# Substitutions in a minibinder against an outer membrane lipoprotein-sorting protein

The binder covers a hydrophobic patch of β-strands and nearby loops rich in lysine and arginine on a gammaproteobacterial outer membrane lipoprotein-sorting protein.

Target: MIIRTLCASILLLFISHAWALKAPPYPQGELNGQQIAEQVYAVSHGLLVRNAESKQHGKEVAVLVNRAPLERRKNGRRPIVNTFETYGNSHPRNPELDSMQMAIIKSGKAKGTGILFVSYTNQEKSGIMSVWLPALRKIRRINEPSYEDTWVGTNLTYGELVLRKPEDEVHELLRKDIFQDCLPVMTLGPKEVSRYTRKLPTSQCGHKDKAVYVVKSTTKFKNWWYDYHISEIDTRTFAIYRTVYYKAGKKIKTIVIDWQSLDQEDPRIQYPRYIYAITHDSGVDSMVYVPRSTIQLNQDLPDEFWSEATLKKFGKR

Starting binder, a 67-residue helical design: MLEFFKKVWKYFTKEELEESYEYFKKQLESDLANRDNADDLEEMEESIKLLIQMLEELEKFIKEKDQ

In silico complex, binder last:
């Protein structure tokens, strides 16, 4: 009786600890499109960790590169390059909050700009975006971005990165397949390279021969910028390697992500080593590169770290 | 980054837009004064081009507040 009581107490401690994260359990059995999409959401939205950050480590820092439409690049328009840090918490202690995400611009004319996005558990309640503006030395609160709004000047939308929920689309598992391609990268000409882009990664071919789900996701939104996208999702890790967006049967945009292991027991715990996105008609493209050395998980940070006061402190540096 | 600033500038008063204009104008003047002494001349030229673009867009936002 005493031994069984002690074992039950130990089990309750494990259960209590597991409830601290919102992520679904590692799946068992055959999955449908909706269940696959829920696993992908957990991977891409940091639900499997308490918090995660990309923080400058020595000379290594996350890099963001944006290019104008191809016609303007032919006329000498150079890439816009920024470096940045991010701090993500998808498990706020306040149950009314769903997530707190912070980004700090580290270089260029936007240096010291800070962005804090706080979202609510109640999906009918619009989130709050707070911006620290070095030009004004002020915080400015602005409306939650729309799903189709672009993130910090990229061709990546807030819907794609943050706001879109699995329930915003209808997900159909089309088939299981083998991933057969290298992931493209932004290819900079000699006159486009600068000090932060000399070490951008080359094409990742290491995901070839991995088993994937092929999932079609059809938007529920009316008059939307896409009809559906098709995603290739690792069957073990739930990383999306490639998503292709379609409108009226035409490819309009491709996003690839070089998901890489963080060597955790749960293989779904990963970081996006690079993201490359191209808008096919215009040739507008964006690349995000996150060096492995910048990643930290589960840091001892209080919830008040995700605050306007912290934006101000980082902005003054 | 310019497109991000343009979305934020929609929330600015005319005074805040003018303050932002002066902030970036001073940065442009500094870059022009140090143009030939930059560690990376190509980065300096891109900085100057970006600042000019930001100032041009801020002028449009300021003008819109007069209408």
């Amino acid at each position: 009786m005493i031994i069984r009581t002690l074992c039950a107490s130990i089990l309750l401690l494990f259960i209590s600890h597991a409830w601290a994260l919102k992520a679904p359990p590692y799946p068992q059995g055959e999955l449908n499109g909706q269940q696959i999409a829920e696993q992908v959401y957990a991977v891409s939205h940091g639900l499997l960790v308490r918090n995660a950050e990309s923080k400058q480590h020595g000379k290594e820092v996350a890099v963001l590169v944006n290019r104008a439409p191809l016609e303007r690049r032919k006329n000498g328009r150079r890439p816009i390059v920024n470096t940045f840090e991010t701090y993500g918490n998808s498990h706020p202690r306040n149950p009314e909050l769903d997530s707190m995400q912070m980004a700090i611009i580290k270089s260029g004319k936007a240096k010291g700009t800070g962005i804090l996005f706080v979202s609510y558990t109640n999906q009918e309640k619009s989130g709050i975006m707070s911006v620290w503006l070095p030009a004004l030395r002020k915080i400015r609160r602005i409306n939650e971005p729309s799903y189709e709004d672009t993130w910090v000047g990229t061709n990546l939308t807030y819907g794609e990165l943050v706001l879109r929920k699995p329930e915003d689309e209808v997900h159909e598992l089309l088939r299981k397949d083998i991933f057969q391609d290298c992931l493209p990268v932004m290819t900079l000409g000699p006159k486009e390279v600068s000090r932060y882009t000399r070490k951008l990664p080359t094409s990742q071919c290491g995901h070839k021969d991995k088993a994937v789900y092929v999932v079609k996701s059809t938007t529920k939104f009316k008059n939307w910028w896409y009809d559906y996208h098709i995603s290739e999702i690792d069957t073990r890790t739930f990383a999306i390697y490639r998503t292709v967006y379609y409108k009226a049967g035409k490819k309009i945009k491709t996003i690839v992500i070089d998901w890489q292991s963080l060597d955790q027991e749960d293989p779904r715990i990963q970081y996006p080593r690079y993201i490359y996105a191209i808008t096919h008609d215009s040739g507008v493209d964006s690349m995000v590169y996150v060096p492995r050395s910048t990643i930290q998980l589960n840091q001892d940070l209080p919830d008040e770290f995700w605050s306007e006061a912290t934006l101000k402190k980082f902005g003054k540096r | 980054m310019l497109e991000f600033f343009k979305k934020v500038w929609k929330y600015f008063t005319k005074e805040e837009l003018e303050e932002s204009y002066e902030y970036f104008k001073k940065q442009l003047e500094s870059d022009l004064a140090n143009r030939d002494n930059a560690d990376d001349l190509e980065e300096m030229e891109e900085s100057i081009k970006l600042l000019i673009q930001m100032l041009e867009e801020l002028e449009k936002f300021i003008k819109e507040k007069d209408q």

All structures and binding effects here are computed, not measured. Each step modifies the template, meaning the best design so far. Substituted residues belong to the binder, and their contact partners to the target.

## Step 1: Glu43Gln + Gln53Glu

With Glu43Gln + Gln53Glu in place, predicted binding is about the same as for the starting design, which stays the template. On helix 3, position 43 loses its salt bridge and hydrogen bond to target Arg195, while Glu53 gains a salt bridge to Arg77. The two effects may cancel.

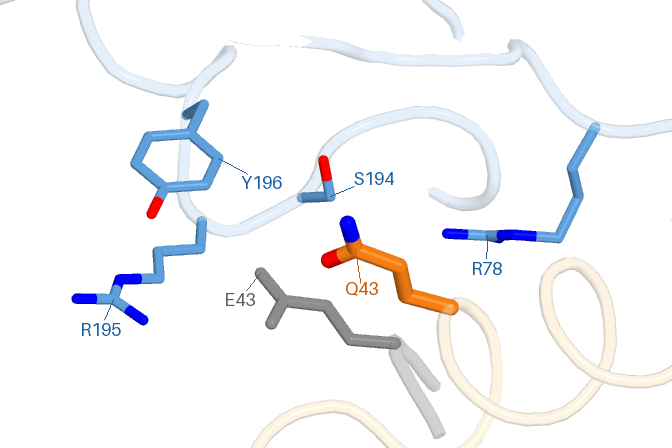
Glu43Gln near target Arg78, Ser194 and Arg195, with the old side chain gray, the new one orange and target residues blue. Throughout, dashed lines are the polar contacts of just the one model drawn; only those that persist from model to model count as bonds in the text.

## Step 2: Lys7His + Phe12Leu

With Lys7His + Phe12Leu, the binder is predicted to grip the target far better. Position 7 on helix 1 gives up a salt bridge to Asp149 and only grazes Ile142 and Asn143. In the following loop, Leu12 keeps Leu136 and trades Leu133 for Arg140. Flexible leucine may fit better, but neither substitution is tested alone. Both enter the template.

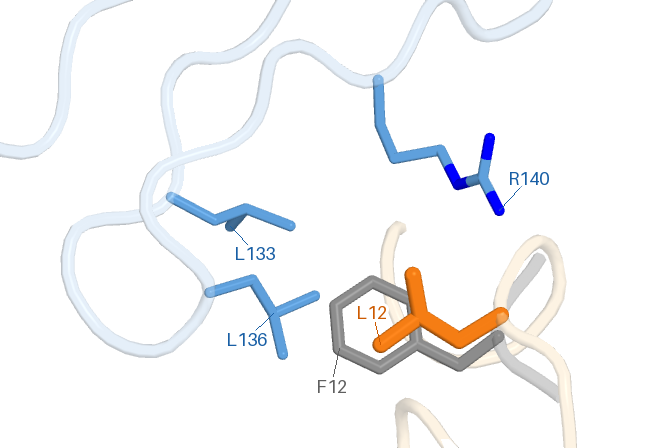
Phe12Leu beside target Leu133, Leu136 and Arg140.

## Step 3: Met1Arg + Phe4Tyr

Following Met1Arg + Phe4Tyr, the modelled complex is far less stable. N-terminal Arg1 leaves Ala110 and Val152 and lies near the like-charged Arg77. On helix 1, Tyr4 only brushes Ile115 and Val131, where phenylalanine packed. Added polarity probably suits this greasy patch poorly.

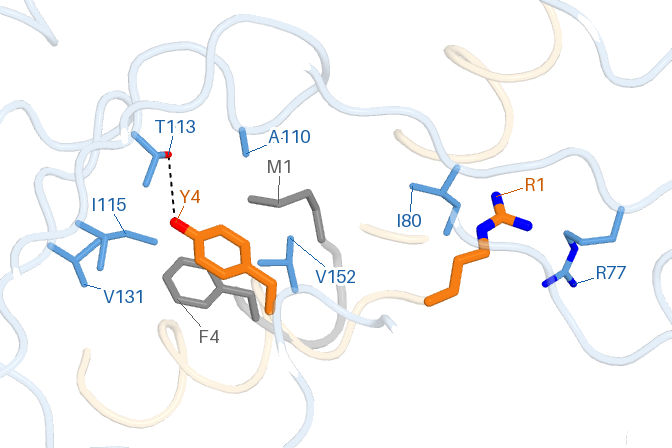
Met1Arg and Phe4Tyr with target Arg77, Ala110, Ile115, Val131 and Val152.

## Step 4: Val8Ile + Glu43Gln

Val8Ile + Glu43Gln likely disfavors complex formation, according to the prediction. Ile8 on helix 1 retains Val131 and Leu133, but binder Phe4 shifts from Val131 to Thr113, suggesting crowding. Gln43 loses the Arg195 salt bridge, this time with no replacement.

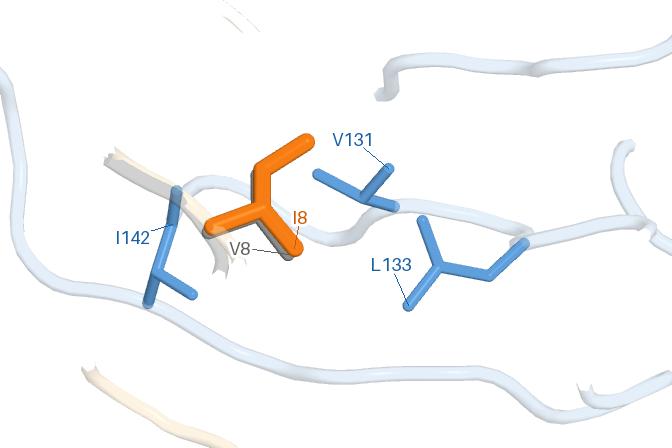
Val8Ile beside target Val131, Leu133 and Ile142.

## Step 5: Tyr11Lys + Glu42Ala

With Tyr11Lys + Glu42Ala, the binder appears to bind less tightly in the model. Lys11 on helix 1 keeps Ile142 and makes a backbone hydrogen bond to Arg140, but loses tyrosine's packing and hydrogen bonds with Asn143. Ala42 on helix 3 touches Arg78 without the former salt bridge. Either loss could matter.

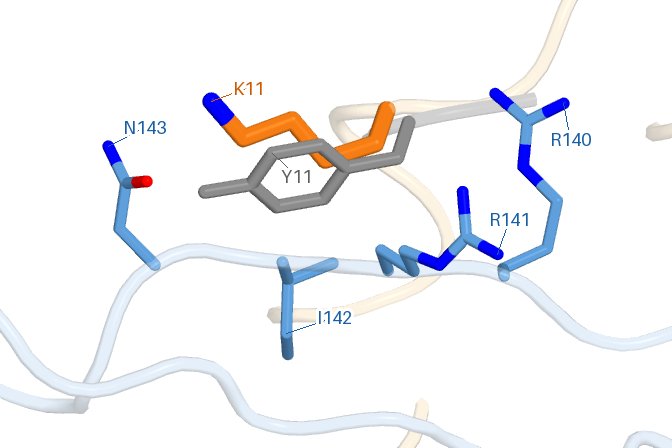
Tyr11Lys along target Arg140 to Asn143.

## Step 6: Phe4Met + Glu16Arg

With Phe4Met + Glu16Arg in place, predicted binding is far weaker than for the template. The binder cannot be placed reliably, so the new contacts are unknown. Losing the ring on Ile115 and Val131 may hurt, as may putting arginine where Glu16 on helix 2 paired with Lys138 and Arg140.

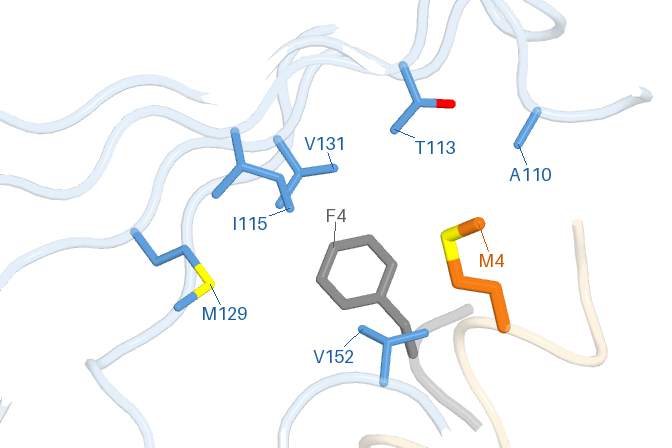
Phe4Met with target Ile115, Met129, Val131 and Val152.

## Step 7: Phe5Ile + Asp31Arg

With Phe5Ile + Asp31Arg, the binder is expected to grip the target far worse. Ile5 on helix 1 no longer reaches Ala110, and the charge reversal on helix 2 removes the Lys109 salt bridge. Binder Tyr23 also leaves Pro134. New contacts from binder Phe4 to Trp151 and His7 to Pro145 apparently cannot compensate.

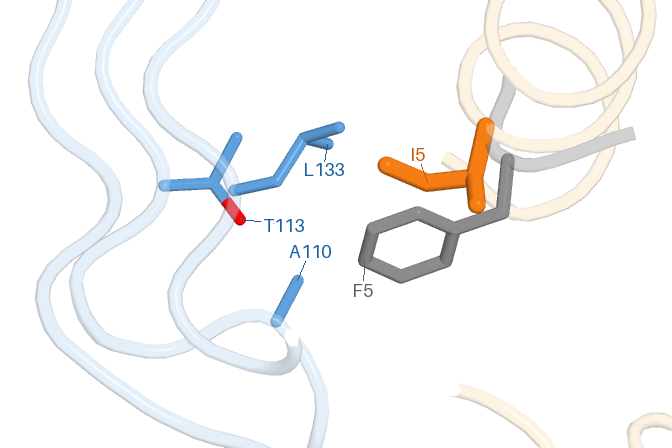
Phe5Ile near target Ala110, Thr113 and Leu133.

## Step 8: Phe5Ile + Phe24Tyr

Following Phe5Ile + Phe24Tyr, the complex is predicted to be less stable. Tyr24 on helix 2 rests on Ala135 as phenylalanine did, while Ile5 again loses Ala110. That points to the shorter side chain at position 5, although a cost from the new hydroxyl remains possible.

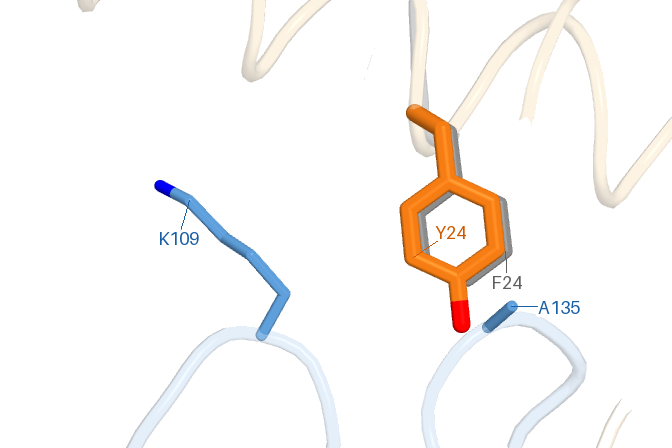
Phe24Tyr near target Lys109 and Ala135.

## Step 9: Phe4Glu + Leu50Met

Phe4Glu + Leu50Met likely disfavors complex formation, by a large predicted margin. Glu4 touches Val152 and hydrogen bonds to its backbone but abandons Ile115 and Val131, probably a poor exchange on a nonpolar surface. Met50 on helix 3 only grazes Lys109, where leucine packed, and binder Tyr11 loses its bond to the Asn143 backbone.

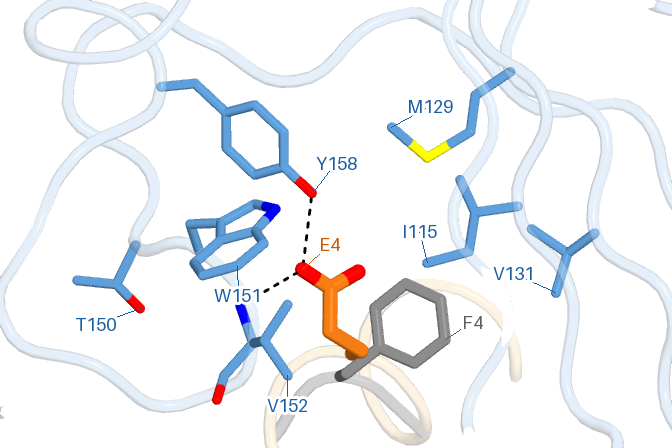
Phe4Glu among target Ile115, Val131, Trp151 and Val152.

## Step 10: Val8Ile + Glu46Pro

With Val8Ile + Glu46Pro, the modelled binder appears to bind less tightly. Ile8 keeps valine's partners, and binder Phe4 again moves from Val131 to Thr113. Pro46 retains Arg78 and adds Pro79, but proline lacks the backbone NH needed within a helix and may strain helix 3.

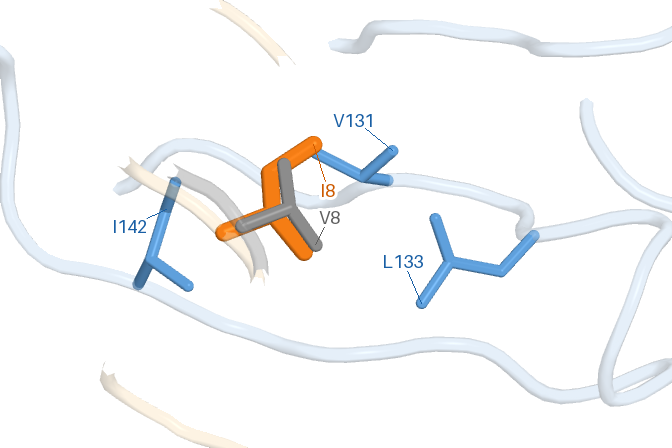
Val8Ile against target Val131, Leu133 and Ile142.

## Step 11: His7Val + Tyr11Glu

With His7Val + Tyr11Glu in place, computed binding is weaker than for the template. Val7 has no lasting contact, though histidine had little to lose. Glu11 gives up the Asn143 hydrogen bonds and only skims Arg140 and Ile142, so the missing ring seems the likelier cause.

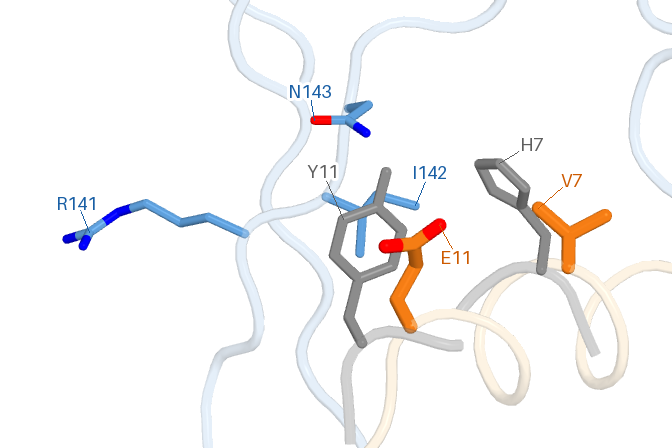
His7Val and Tyr11Glu near target Arg141, Ile142 and Asn143.

## Step 12: Glu42Asp + Glu43Val

With Glu42Asp + Glu43Val, the binder is predicted to grip the target worse. Asp42 touches Arg78 but forms no salt bridge, perhaps because it is shorter, and Val43 loses Arg195. Both substitutions also lower helix propensity. Elsewhere, binder Phe4 gains Trp151 and Tyr23 loses Pro134.

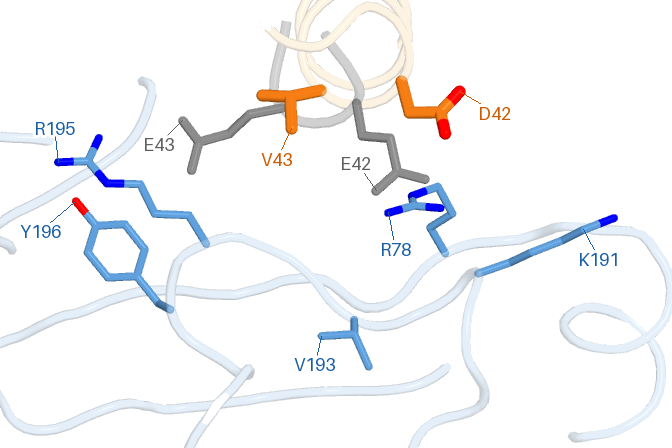
Glu42Asp and Glu43Val near target Arg78 and Arg195.

## Step 13: Phe4Tyr + Glu46Leu

Following Phe4Tyr + Glu46Leu, the computed complex is far less stable. Tyr4 keeps Ile115 but trades Val131 for Thr113. Leu46 still lies against Arg78, and binder Glu43 even gains contacts with Ser194 and the Arg195 backbone. As in step 3, the hydroxyl at position 4 is suspect, though lost negative charge may contribute.

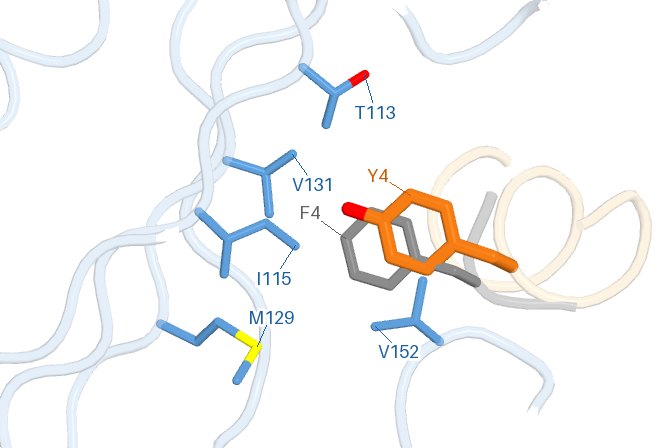
Phe4Tyr with target Thr113, Ile115 and Val131.

## Step 14: Phe5Arg + Tyr11Thr

Phe5Arg + Tyr11Thr likely disfavors complex formation, and the predicted loss is large. Arg5 keeps Ala110 and bonds to the Lys109 backbone, but brings positive charge to a basic loop. Small Thr11 loses Asn143 and scarcely reaches Ile142. Gains from binder Met1 to the Val152 backbone and Phe4 to Met129 apparently cannot offset losing two rings.

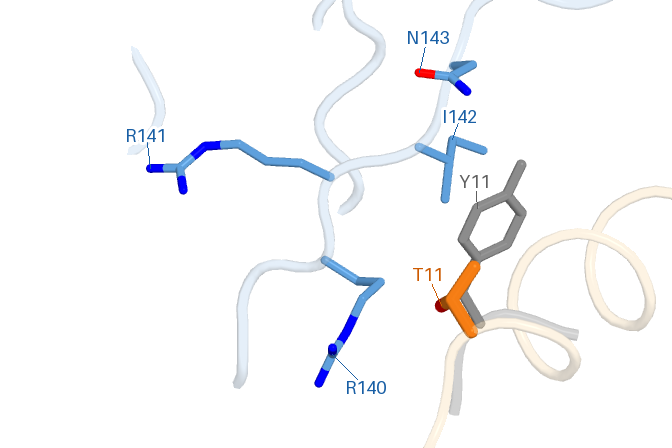
Tyr11Thr along target Arg140 to Asn143.

## Step 15: Lys49Arg + Leu50Phe

With Lys49Arg + Leu50Phe, the binder appears to bind more tightly in the model. Phe50 keeps leucine's contact with Lys109, and its ring may cover that side chain better. Arg49 approaches the like-charged Arg77, where lysine had no steady partner. Binder Phe5 gains Leu133, while Tyr11 packs less against Asn143. These contacts do not clearly explain the gain. Both substitutions join the template.

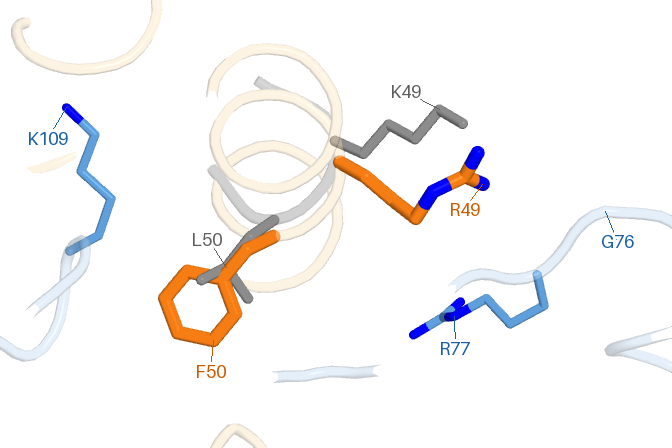
Lys49Arg and Leu50Phe near target Gly76, Arg77 and Lys109.

## Step 16: Tyr11Phe + Ser47Asp

With Tyr11Phe + Ser47Asp in place, predicted binding is about the same, and the template stays. Phe11 loses the hydrogen bond to the Asn143 backbone but packs against both Ile142 and Asn143. On helix 3, Asp47 contacts Lys109 more firmly than serine did, and binder Asp40 gains a salt bridge to Arg78. The ring may matter more than its hydroxyl, unless these gains mask a loss.

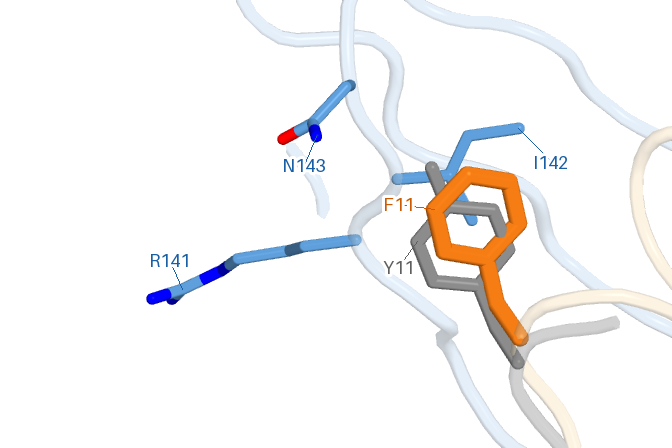
Tyr11Phe beside target Arg141, Ile142 and Asn143.

## The resulting design

The best design comes from step 15 and carries Lys7His + Phe12Leu + Lys49Arg + Leu50Phe. It is predicted to bind far better than the start, with a confidently modelled interface.

Final sequence: MLEFFKHVWKYLTKEELEESYEYFKKQLESDLANRDNADDLEEMEESIRFLIQMLEELEKFIKEKDQ

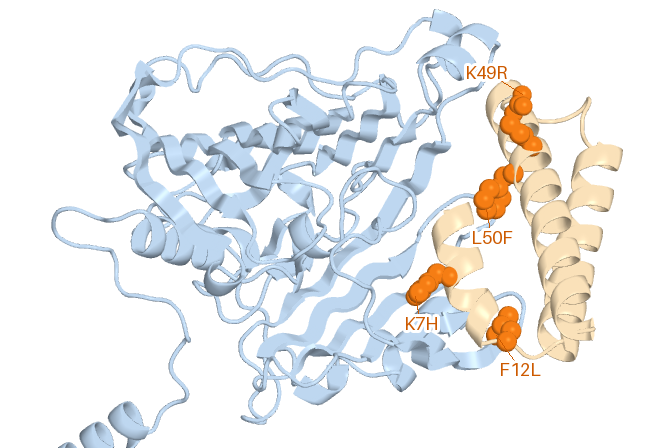
The final complex, with the target pale blue, the binder pale orange and the substituted side chains as orange spheres.

## What this target wants

Substitutions came in pairs, so individual preferences are inferences. The predictions favor a nonpolar face on helix 1: binder Phe4 on target Ile115 and Val131, Phe5 on Ala110 and Leu133, compact Val8 on Val131 and Leu133, and an aromatic residue at 11 against Ile142. Position 4 looks strictest, since every design with tyrosine, methionine or glutamate there fares far worse.

Around this patch, the predictions favor binder His7 together with Leu12, which lies on target Leu136, and Arg49 together with Phe50, which lies on Lys109. They also favor keeping acids opposite basic target residues: Glu16 at Lys138 and Arg140, Asp31 at Lys109, Glu42 near Arg78 and Glu43 at Arg195.

The predictions argue against reversing the charge at binder positions 16 or 31, dropping salt bridges without replacement, enlarging Val8, putting proline in helix 3, or placing charged side chains on the hydrophobic patch.